# Redesigning a minibinder against EEF1A lysine methyltransferase 1

The target was EEF1A lysine methyltransferase 1 from *Bos taurus*.

Target sequence: SDSENEGPPQLSSYALAALQEFYAEQQHHHSDLCGDDKYNIGIIEENWQLSQFWYSPETATCLAEDAVAAAGEGGRIACVSAPSVYQKLRERHRDDVSVCIFEYDRRFAIYGEDFVYYDYKNPVDLPERIATHSFDIVVADPPYLSEECLRKMSETIKLLTRGKILLCTGAVMEDAAAKLLGVKMCKFIPEHTRTLGNEFRCFVNYNSGLDCNLSVQLPVQEGPK

Starting binder sequence: MSKKKLLALKAEIRSTFKQAIDSGKPLDVYFLLDQIAIAILRAGANSPPFDEFAKEMREAIKEDPSDKEKLMRIVDKFLKQMLEAFLAQ

Predicted starting complex, target first:
Amino acid sequence: SDSENEGPPQLSSYALAALQEFYAEQQHHHSDLCGDDKYNIGIIEENWQLSQFWYSPETATCLAEDAVAAAGEGGRIACVSAPSVYQKLRERHRDDVSVCIFEYDRRFAIYGEDFVYYDYKNPVDLPERIATHSFDIVVADPPYLSEECLRKMSETIKLLTRGKILLCTGAVMEDAAAKLLGVKMCKFIPEHTRTLGNEFRCFVNYNSGLDCNLSVQLPVQEGPK
Amino acid sequence: MSKKKLLALKAEIRSTFKQAIDSGKPLDVYFLLDQIAIAILRAGANSPPFDEFAKEMREAIKEDPSDKEKLMRIVDKFLKQMLEAFLAQ
């Protein structure tokens, strides 16, 4: 009965919807303790929609593998507003590297010690347990395509990294990213599970496998003619 | 949510975790934990019982990922807590 599953085991869309329904009913009074989590669900859903309709599984894997290679065995990786890369790192490399995820919504605390509350509007407001320049690489995926958001997150990135940066943002941000972080656009073009209104690119400041045309595993392009 | 729907949900969660645990690949279990975590977040909620479940699973897998009986015991404890929470409403 389980031989039909060709990929890793996963909960169906119906089960996930039922889980969401169950927890919504269990938590109709939780707002009294934690504030209004319905605001958070809207923010999470937008970020989740951008990030979850995000990279294809193959793209997320490529980014995670590049980050591990850049960090080295036993290295330390910061995922700043990049939950899809974080999820792949936990899925594939939990024991190879140390990873922290920096997110605004405190419900990401379900990731335990990996989670760091982070509000890009207060870019240097980090807990004492997060030492400056303690991450071998910072992977960042700013939630908004604006120079203001990138500028503020750049302060955080510089504070966190020992040197290496993997930035995933809109192609339109190329000049700002180069100016703020000294990163250059990779040849690797990320793919999303949904069509987005803006083209996204990866930017690095290190010798990355993403510059060697390590693209997603897609069917080979057929000649247009 | 009806009790019938909850029981069907619990059955699918249990079956899917059993498949992941039987696979011998810790990452299959971690993926399922993330799926549930995401559903909780989309609900605008938090769940200390789920947080404890996820922590216990990660710790047990680090100790011995082949200890299927222990891992399923942790899954069953979580599912029991889900049912108890539903019935207390």
């Amino acid at each position: 009965s389980d031989s039909e599953n060709e990929g890793p085991p996963q909960l169906s869309s119906y089960a996930l919807a039922a889980l969401q329904e169950f927890y919504a009913e269990q938590q109709h009074h939780h707002s009294d303790l934690c504030g209004d989590d319905k605001y958070n669900i809207g923010i999470i859903e937008e970020n989740w929609q951008l990030s979850q309709f995000w990279y294809s599984p193959e793209t997320a894997t490529c980014l995670a593998e590049d980050a591990v290679a850049a960090a080295g065995e036993g290295g330390r990786i910061a995922c700043v507003s990049a939950p899809s890369v974080y999820q792949k790192l936990r899925e594939r490399h939990r024991d190879d590297v140390s990873v922290c995820i920096f997110e605004y919504d405190r419900r990401f605390a379900i990731y335990g010690e990996d989670f760091v509350y982070y509000d890009y509007k207060n870019p240097v407001d980090l807990p004492e347990r997060i030492a400056t320049h303690s991450f071998d690489i910072v992977v960042a995926d700013p939630p908004y395509l604006s120079e203001e958001c990138l500028r503020k997150m750049s302060e955080t990135i510089k504070l966190l990294t020992r040197g290496k940066i993997l930035l995933c943002t809109g192609a339109v941000m190329e000049d700002a990213a180069a100016k703020l972080l000294g990163v250059k656009m990779c040849k690797f073009i990320p793919e999303h599970t949904r069509t987005l209104g803006n083209e996204f690119r990866c930017f690095v400041n290190y010798n990355s496998g993403l510059d060697c045309n390590l693209s997603v595993q897609l069917p080979v392009q057929e000649g247009p003619k | 949510m009806s009790k019938k729907k909850l029981l069907a949900l619990k059955a699918e969660i249990r079956s899917t975790f059993k498949q992941a645990i039987d696979s011998g690949k810790p990452l299959d279990v971690y993926f399922l934990l993330d799926q549930i975590a995401i559903a909780i977040l989309r609900a605008g909620a938090n769940s200390p019982p789920f947080d404890e479940f996820a922590k216990e699973m990660r710790e047990a897998i680090k100790e011995d990922p082949s200890d299927k009986e222990k891992l399923m015991r942790i899954v069953d404890k979580f599912l029991k807590q889900m049912l108890e929470a539903f019935l207390a409403q």

All structures and effects on binding described here were computed predictions, not measurements.

## Design 1: M1N/L9V/F31Y/Q35V

With M1N/L9V/F31Y/Q35V in place, the binder was predicted to bind worse than the starting sequence, which remained the template, the best design so far. In a shifted pose, binder Tyr31 gained hydrogen bonds to the backbone of target Leu145 and Ser146. However, Q35V removed a hydrogen bond to the backbone of target Leu11, and M1N gave up target Ala18, Glu21, Phe22 and Glu25. A valine side chain cannot replace glutamine's hydrogen bond, which may explain part of the loss.

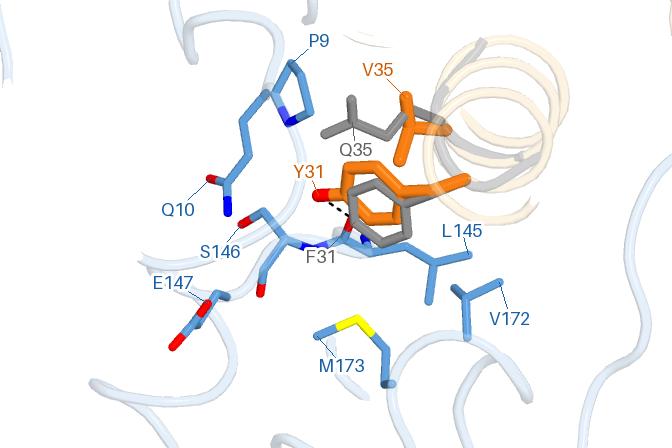
F31Y and Q35V near target Gln10, Leu145, Ser146, Val172 and Met173, with old side chains gray, new ones orange and target residues blue. Throughout, dashed lines are the polar contacts of just the one model drawn; the text goes by what most predictions agree on, which may be fewer bonds.

## Design 2: Q19A/L27K/L41A/D51S

Following Q19A/L27K/L41A/D51S, the binder was expected to bind about as strongly as before, and the template stayed. Binder Ala19 still touched target Pro9, while binder positions 27 and 51 had no lasting partners. As the pose moved, binder residue 41 traded target Arg107 and Phe108 for Trp54 and Leu196, perhaps an even exchange.

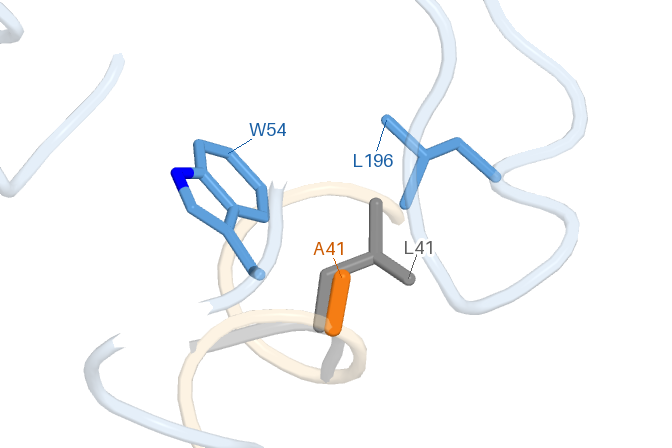
L41A beside target Trp54 and Leu196.

## Design 3: Y30E/A43G/D51S/F86Y

When Y30E/A43G/D51S/F86Y was modeled, the complex was destabilized, so the swaps were dropped. Binder Ala43 had nestled against target Gln20, Tyr23 and Ala24, whereas glycine only grazed that helix. The altered pose also put binder Glu30 near target Glu58, another negative charge. Lost packing or repulsion could have outweighed a new hydrogen bond from binder Ser51 to target Asn40.

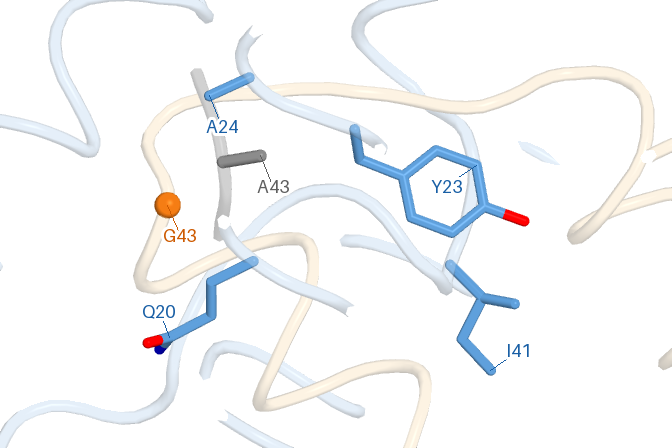
A43G with target Gln20, Tyr23 and Ala24.

## Design 4: L32V

If L32V was made, predicted binding was comparable, and the template was retained. Binder Leu32 had rested against target Gln10, while the shorter valine met target Leu11 in a shifted pose. Elsewhere, binder Leu27 gained target Tyr144 and Leu145, and binder Gln35 lost target Leu16. Gains and losses apparently balanced.

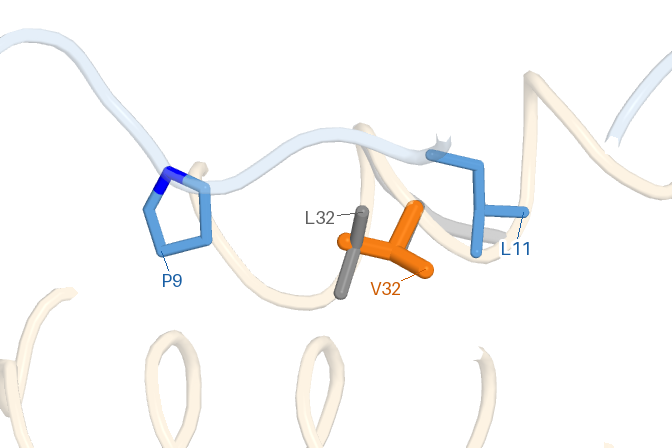
L32V near target Pro9 and Leu11.

## Design 5: Q19A/Y30E/A39S/L41A

With Q19A/Y30E/A39S/L41A in place, predicted binding was far worse, and the design was discarded. In the template, binder Gln19 had touched target Pro9, binder Leu41 had met target Arg107 and Phe108, and binder Ala39 had lain near target Leu16, Leu19 and Gln20. No reliable arrangement emerged for the variant, so contacts could not explain the drop.

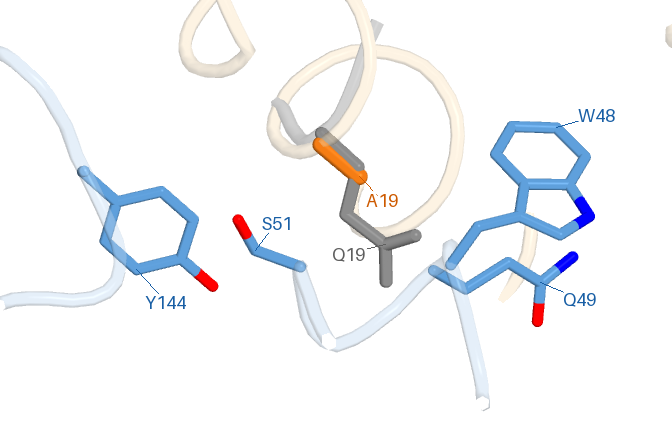
Q19A with target Trp48, Gln49, Ser51 and Tyr144.

## Design 6: I38F

Following I38F, the binder was predicted to hold about as strongly as the template, which stayed. Binder Ile38 had only brushed target Gln87, whereas phenylalanine reached target Trp54, Pro83, Gln87 and Phe108. There was evidently room for a ring, but the added contact brought no clear benefit.

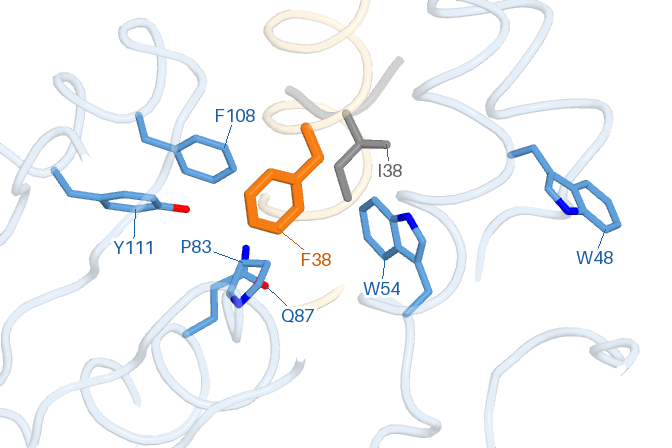
I38F among target Trp54, Pro83, Gln87 and Phe108.

## Design 7: L27K/L41P/A85Q/F86Y

When L27K/L41P/A85Q/F86Y was modeled, the stability of the complex was essentially unaffected, and no swap was kept. In a new pose, binder residue 41 left target Arg107 and Phe108, touching target Arg194 and making a backbone hydrogen bond to target Gln52. The other swapped residues only skimmed the target. Proline usually strains a helix, yet the set showed no net penalty.

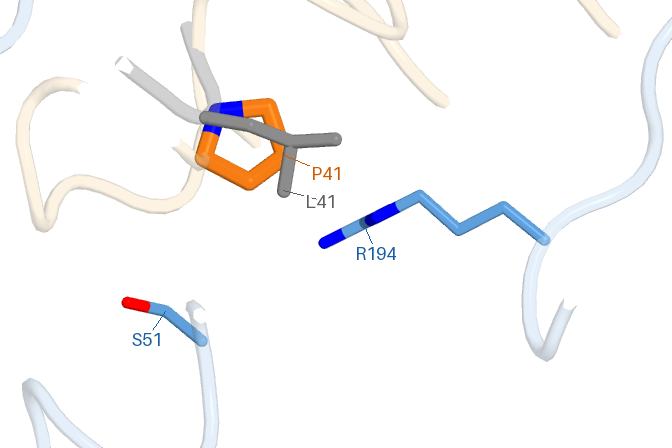
L41P near target Ser51 and Arg194.

## Design 8: Q19W/A45N

If Q19W/A45N was made, binding was expected to be slightly better, and this design became the template. Binder Trp19 covered target Pro8 as well as Pro9, in keeping with the way aromatic rings stack on proline. Binder Ala45 had leaned on target Tyr23 and Gln27, and asparagine now hydrogen-bonded to the latter and to the backbone of the former. Either swap, or the accompanying change of pose, could have supplied the small gain.

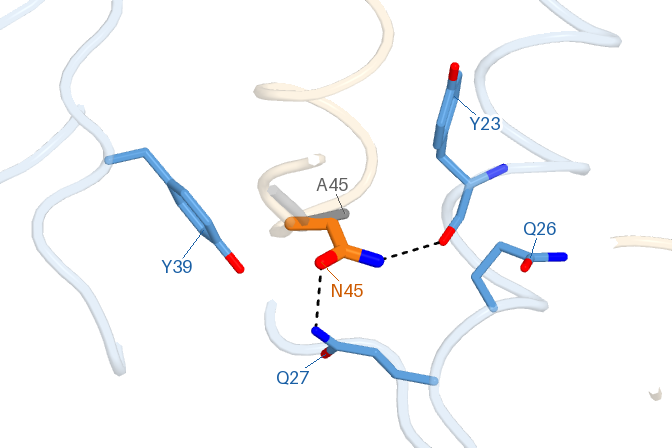
A45N beside target Tyr23, Gln26 and Gln27.

## Design 9: L32V/N45A

With L32V/N45A in place, the binder was predicted to bind about the same as the new template, which stood. Binder residue 32 again moved from target Gln10 to Leu11. Binder Ala45 gave up the hydrogen bonds to target Tyr23 and Gln27 but still touched both residues, hinting that those bonds were dispensable.

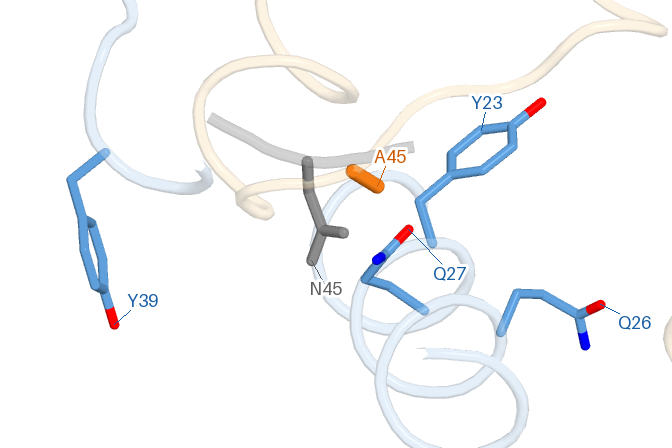
N45A with target Tyr23, Gln26, Gln27 and Tyr39.

## Design 10: I13Y/F31E

Following I13Y/F31E, the binder was predicted to bind far more weakly, and the pair was rejected. Binder Ile13 had contacted target Leu19, and binder Phe31 target Gln10. Tyrosine may have crowded the first site, or glutamate may have placed a charge where a nonpolar surface was needed. The variant could not be placed with confidence, so both ideas remained guesses.

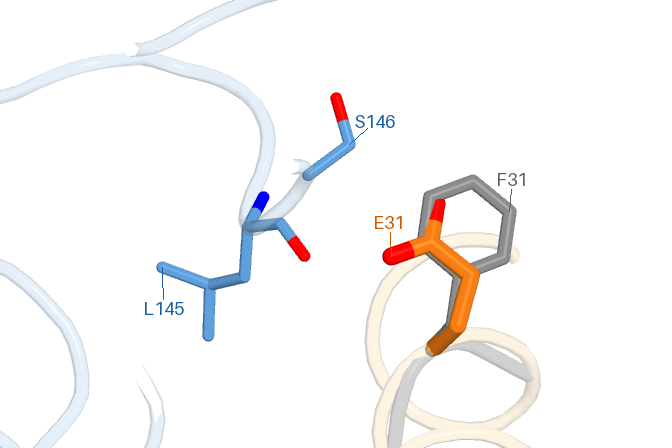
F31E near target Leu145 and Ser146.

## Design 11: A39S/Q89K

When A39S/Q89K was modeled, the complex was about as stable as before, leaving the template unchanged. Both positions had made only glancing contact. Binder Ser39 now pressed against target Leu19, although binder Ile13 lost that partner, and binder Lys89 formed a salt bridge with target Glu25. Charge pairs at a flexible chain end often add little, as may have happened here.

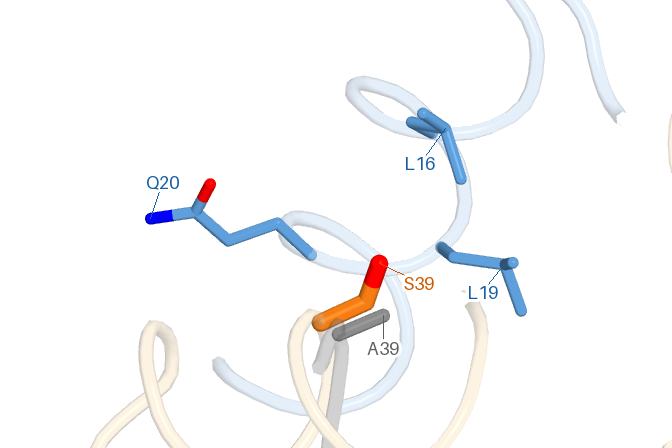
A39S beside target Leu16, Leu19 and Gln20.

## Design 12: N45A

If N45A was made alone, computed binding was comparable, and the template kept Asn45. Alanine again replaced the hydrogen bonds to target Tyr23 and Gln27 with simple packing, while a shifted pose paired binder Asp28 with target Arg107. Hydrogen bonds at a surface compete with water, which may be why these seemed to matter little.

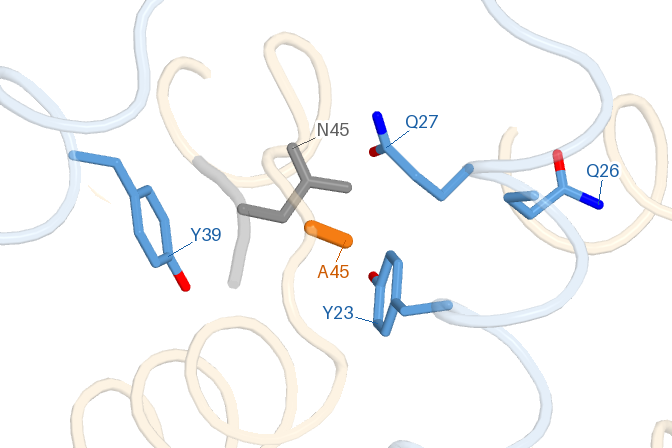
N45A next to target Tyr23, Gln26 and Gln27.

## Design 13: Y30E/I38Y/L41M/N45A

With Y30E/I38Y/L41M/N45A in place, the binder was predicted to bind better, and all four swaps entered the template. Binder positions 38 and 41 had lacked steady partners in the previous template. In the new pose, binder Tyr38 hydrogen-bonded to target Asp141 and the backbone of target Pro142, and lay against target Tyr144, Leu145 and Phe200. Binder Met41 settled against target Trp54, His192 and Leu196, while binder Glu30 hardly reached the target.

Tyrosine offers both a ring and a hydroxyl, which plausibly suited this partly polar pocket in a way the earlier phenylalanine could not. Still, the gain could not be assigned to any single swap.

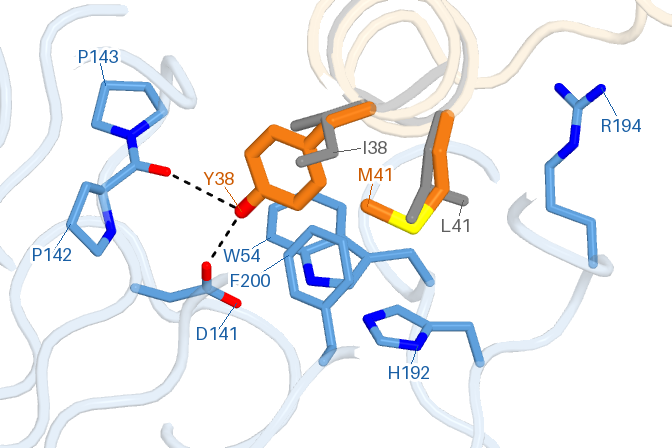
I38Y and L41M among target Trp54, Asp141, Pro142, His192 and Phe200.

## Design 14: W19A/F31L/M41L/F86Y

Following W19A/F31L/M41L/F86Y, the binder was expected to bind about as strongly as before, so the template held. Binder Ala19 kept target Pro9, and binder Leu31 kept target Gln10 and Val172. Binder Leu41 retained methionine's partners and added target Arg194. These sites seemed to accept more than one nonpolar shape.

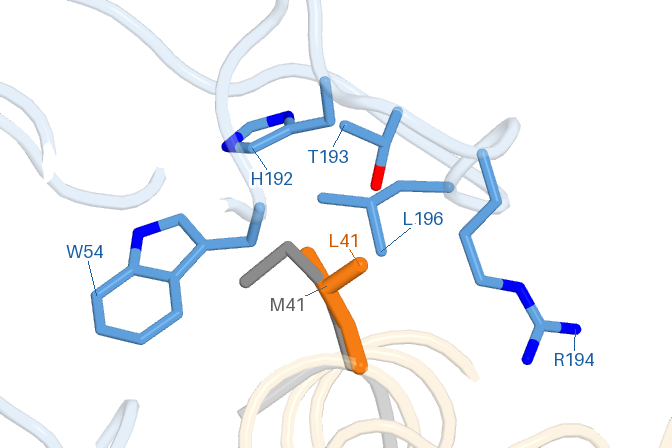
M41L with target Trp54, His192, Arg194 and Leu196.

## Design 15: M1R/M41F/R42I/A45D

When M1R/M41F/R42I/A45D was modeled, the complex was greatly destabilized, and the swaps were abandoned. In the template, binder Arg42 had formed a salt bridge with target Asp141 and hydrogen bonds to the target backbone at Ser81, Asp141 and Pro142. Isoleucine could make none of these and merely touched target Gln20 and Phe53. Losing that network was a likely cause, though binder Phe41 also left the patch around target Trp54, and binder Asp45 lost target Gln27.

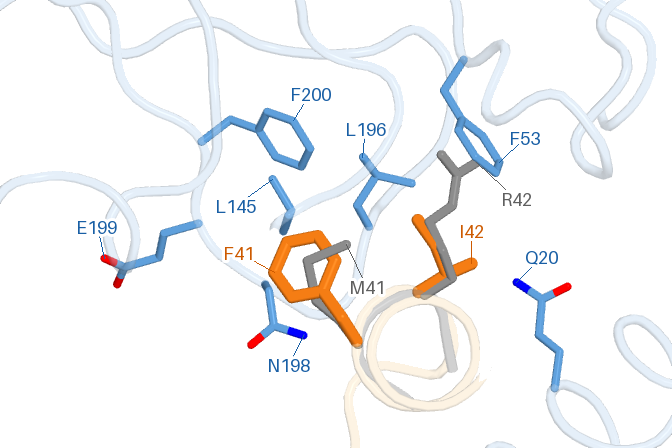
R42I and M41F near target Gln20, Phe53, Leu145, Asn198 and Phe200.

## Design 16: D28V/I36Y/A39K/R42M

If D28V/I36Y/A39K/R42M was made, predicted binding was far poorer, and the template stayed. No dependable pose was available to show why. Methionine lacks the charged group with which binder Arg42 had engaged target Asp141. Larger residues may also have fitted badly where binder Ile36 had met target Leu11 and Leu19, or where binder Ala39 had faced target Leu16, Leu19 and Gln20.

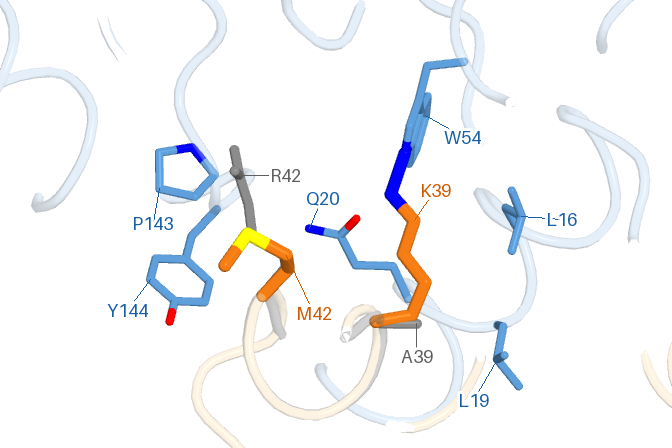
R42M and A39K with target Leu16, Leu19, Gln20, Trp54 and Pro143.

## Design 17: L9K

With L9K in place, the binder was predicted to bind better, and the swap was kept. Binder Leu9 had touched target Ala15, Ala18 and Leu19, whereas lysine lay against target Tyr14 and Ala15. Binder Ser2 gained a hydrogen bond to target Glu25 as binder Met1 let go, and binder Ile13 gained target Leu11. Lysine can pack with its carbon chain while leaving its charge in water, which may have suited this site, though the benefit could also have come from the nearby adjustments.

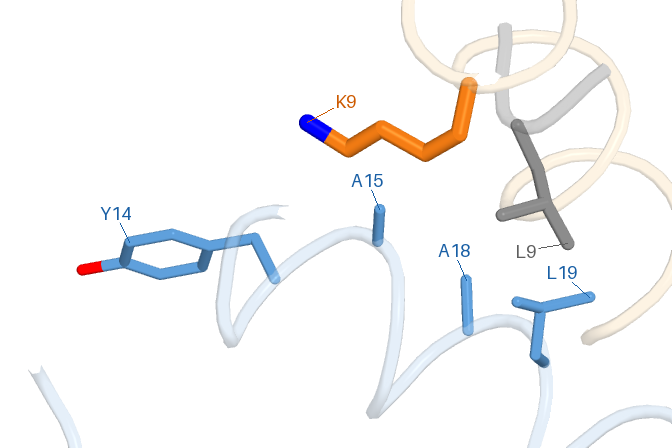
L9K beside target Tyr14, Ala15, Ala18 and Leu19.

## The final binder

Design 17 was the best overall, with predicted binding far better than the start and a confidently modeled interface. It carried L9K/Q19W/Y30E/I38Y/L41M, position 45 having returned to alanine.

Final binder sequence: MSKKKLLAKKAEIRSTFKWAIDSGKPLDVEFLLDQIAYAIMRAGANSPPFDEFAKEMREAIKEDPSDKEKLMRIVDKFLKQMLEAFLAQ

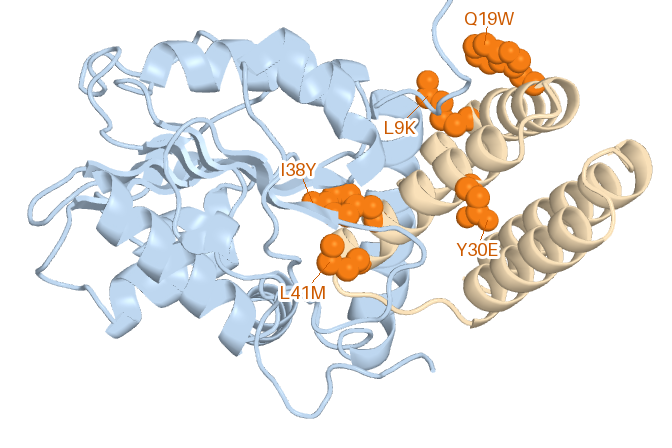
The whole final complex, with the target pale blue, the binder pale orange and side chains that differ from the start as orange spheres.

## What this target wants from a binder

The predictions favored a largely nonpolar face against the target's N-terminal loop and helix. Binder Leu6, Ile13, Thr16, Ile36, Ile40 and Ala43 supplied it, flanked by hydrogen bonds from binder Glu12 and Gln35. Lysine was preferred over leucine at binder position 9, the only gain traced to a single swap.

Around target Asp141, the best models used binder Tyr38 and Arg42 to combine packing with hydrogen bonds and a salt bridge. They accepted methionine or leucine at binder position 41 and phenylalanine or leucine at 31. Binder positions 19 and 45 tolerated alanine.

The predictions disfavored designs that replaced binder Gln35 or Arg42 with nonpolar residues, put tyrosine at 13 or 36, placed a charge at 31 or 39, or cut position 43 down to glycine. Each of those swaps came with others, so they are suspects to avoid rather than established causes.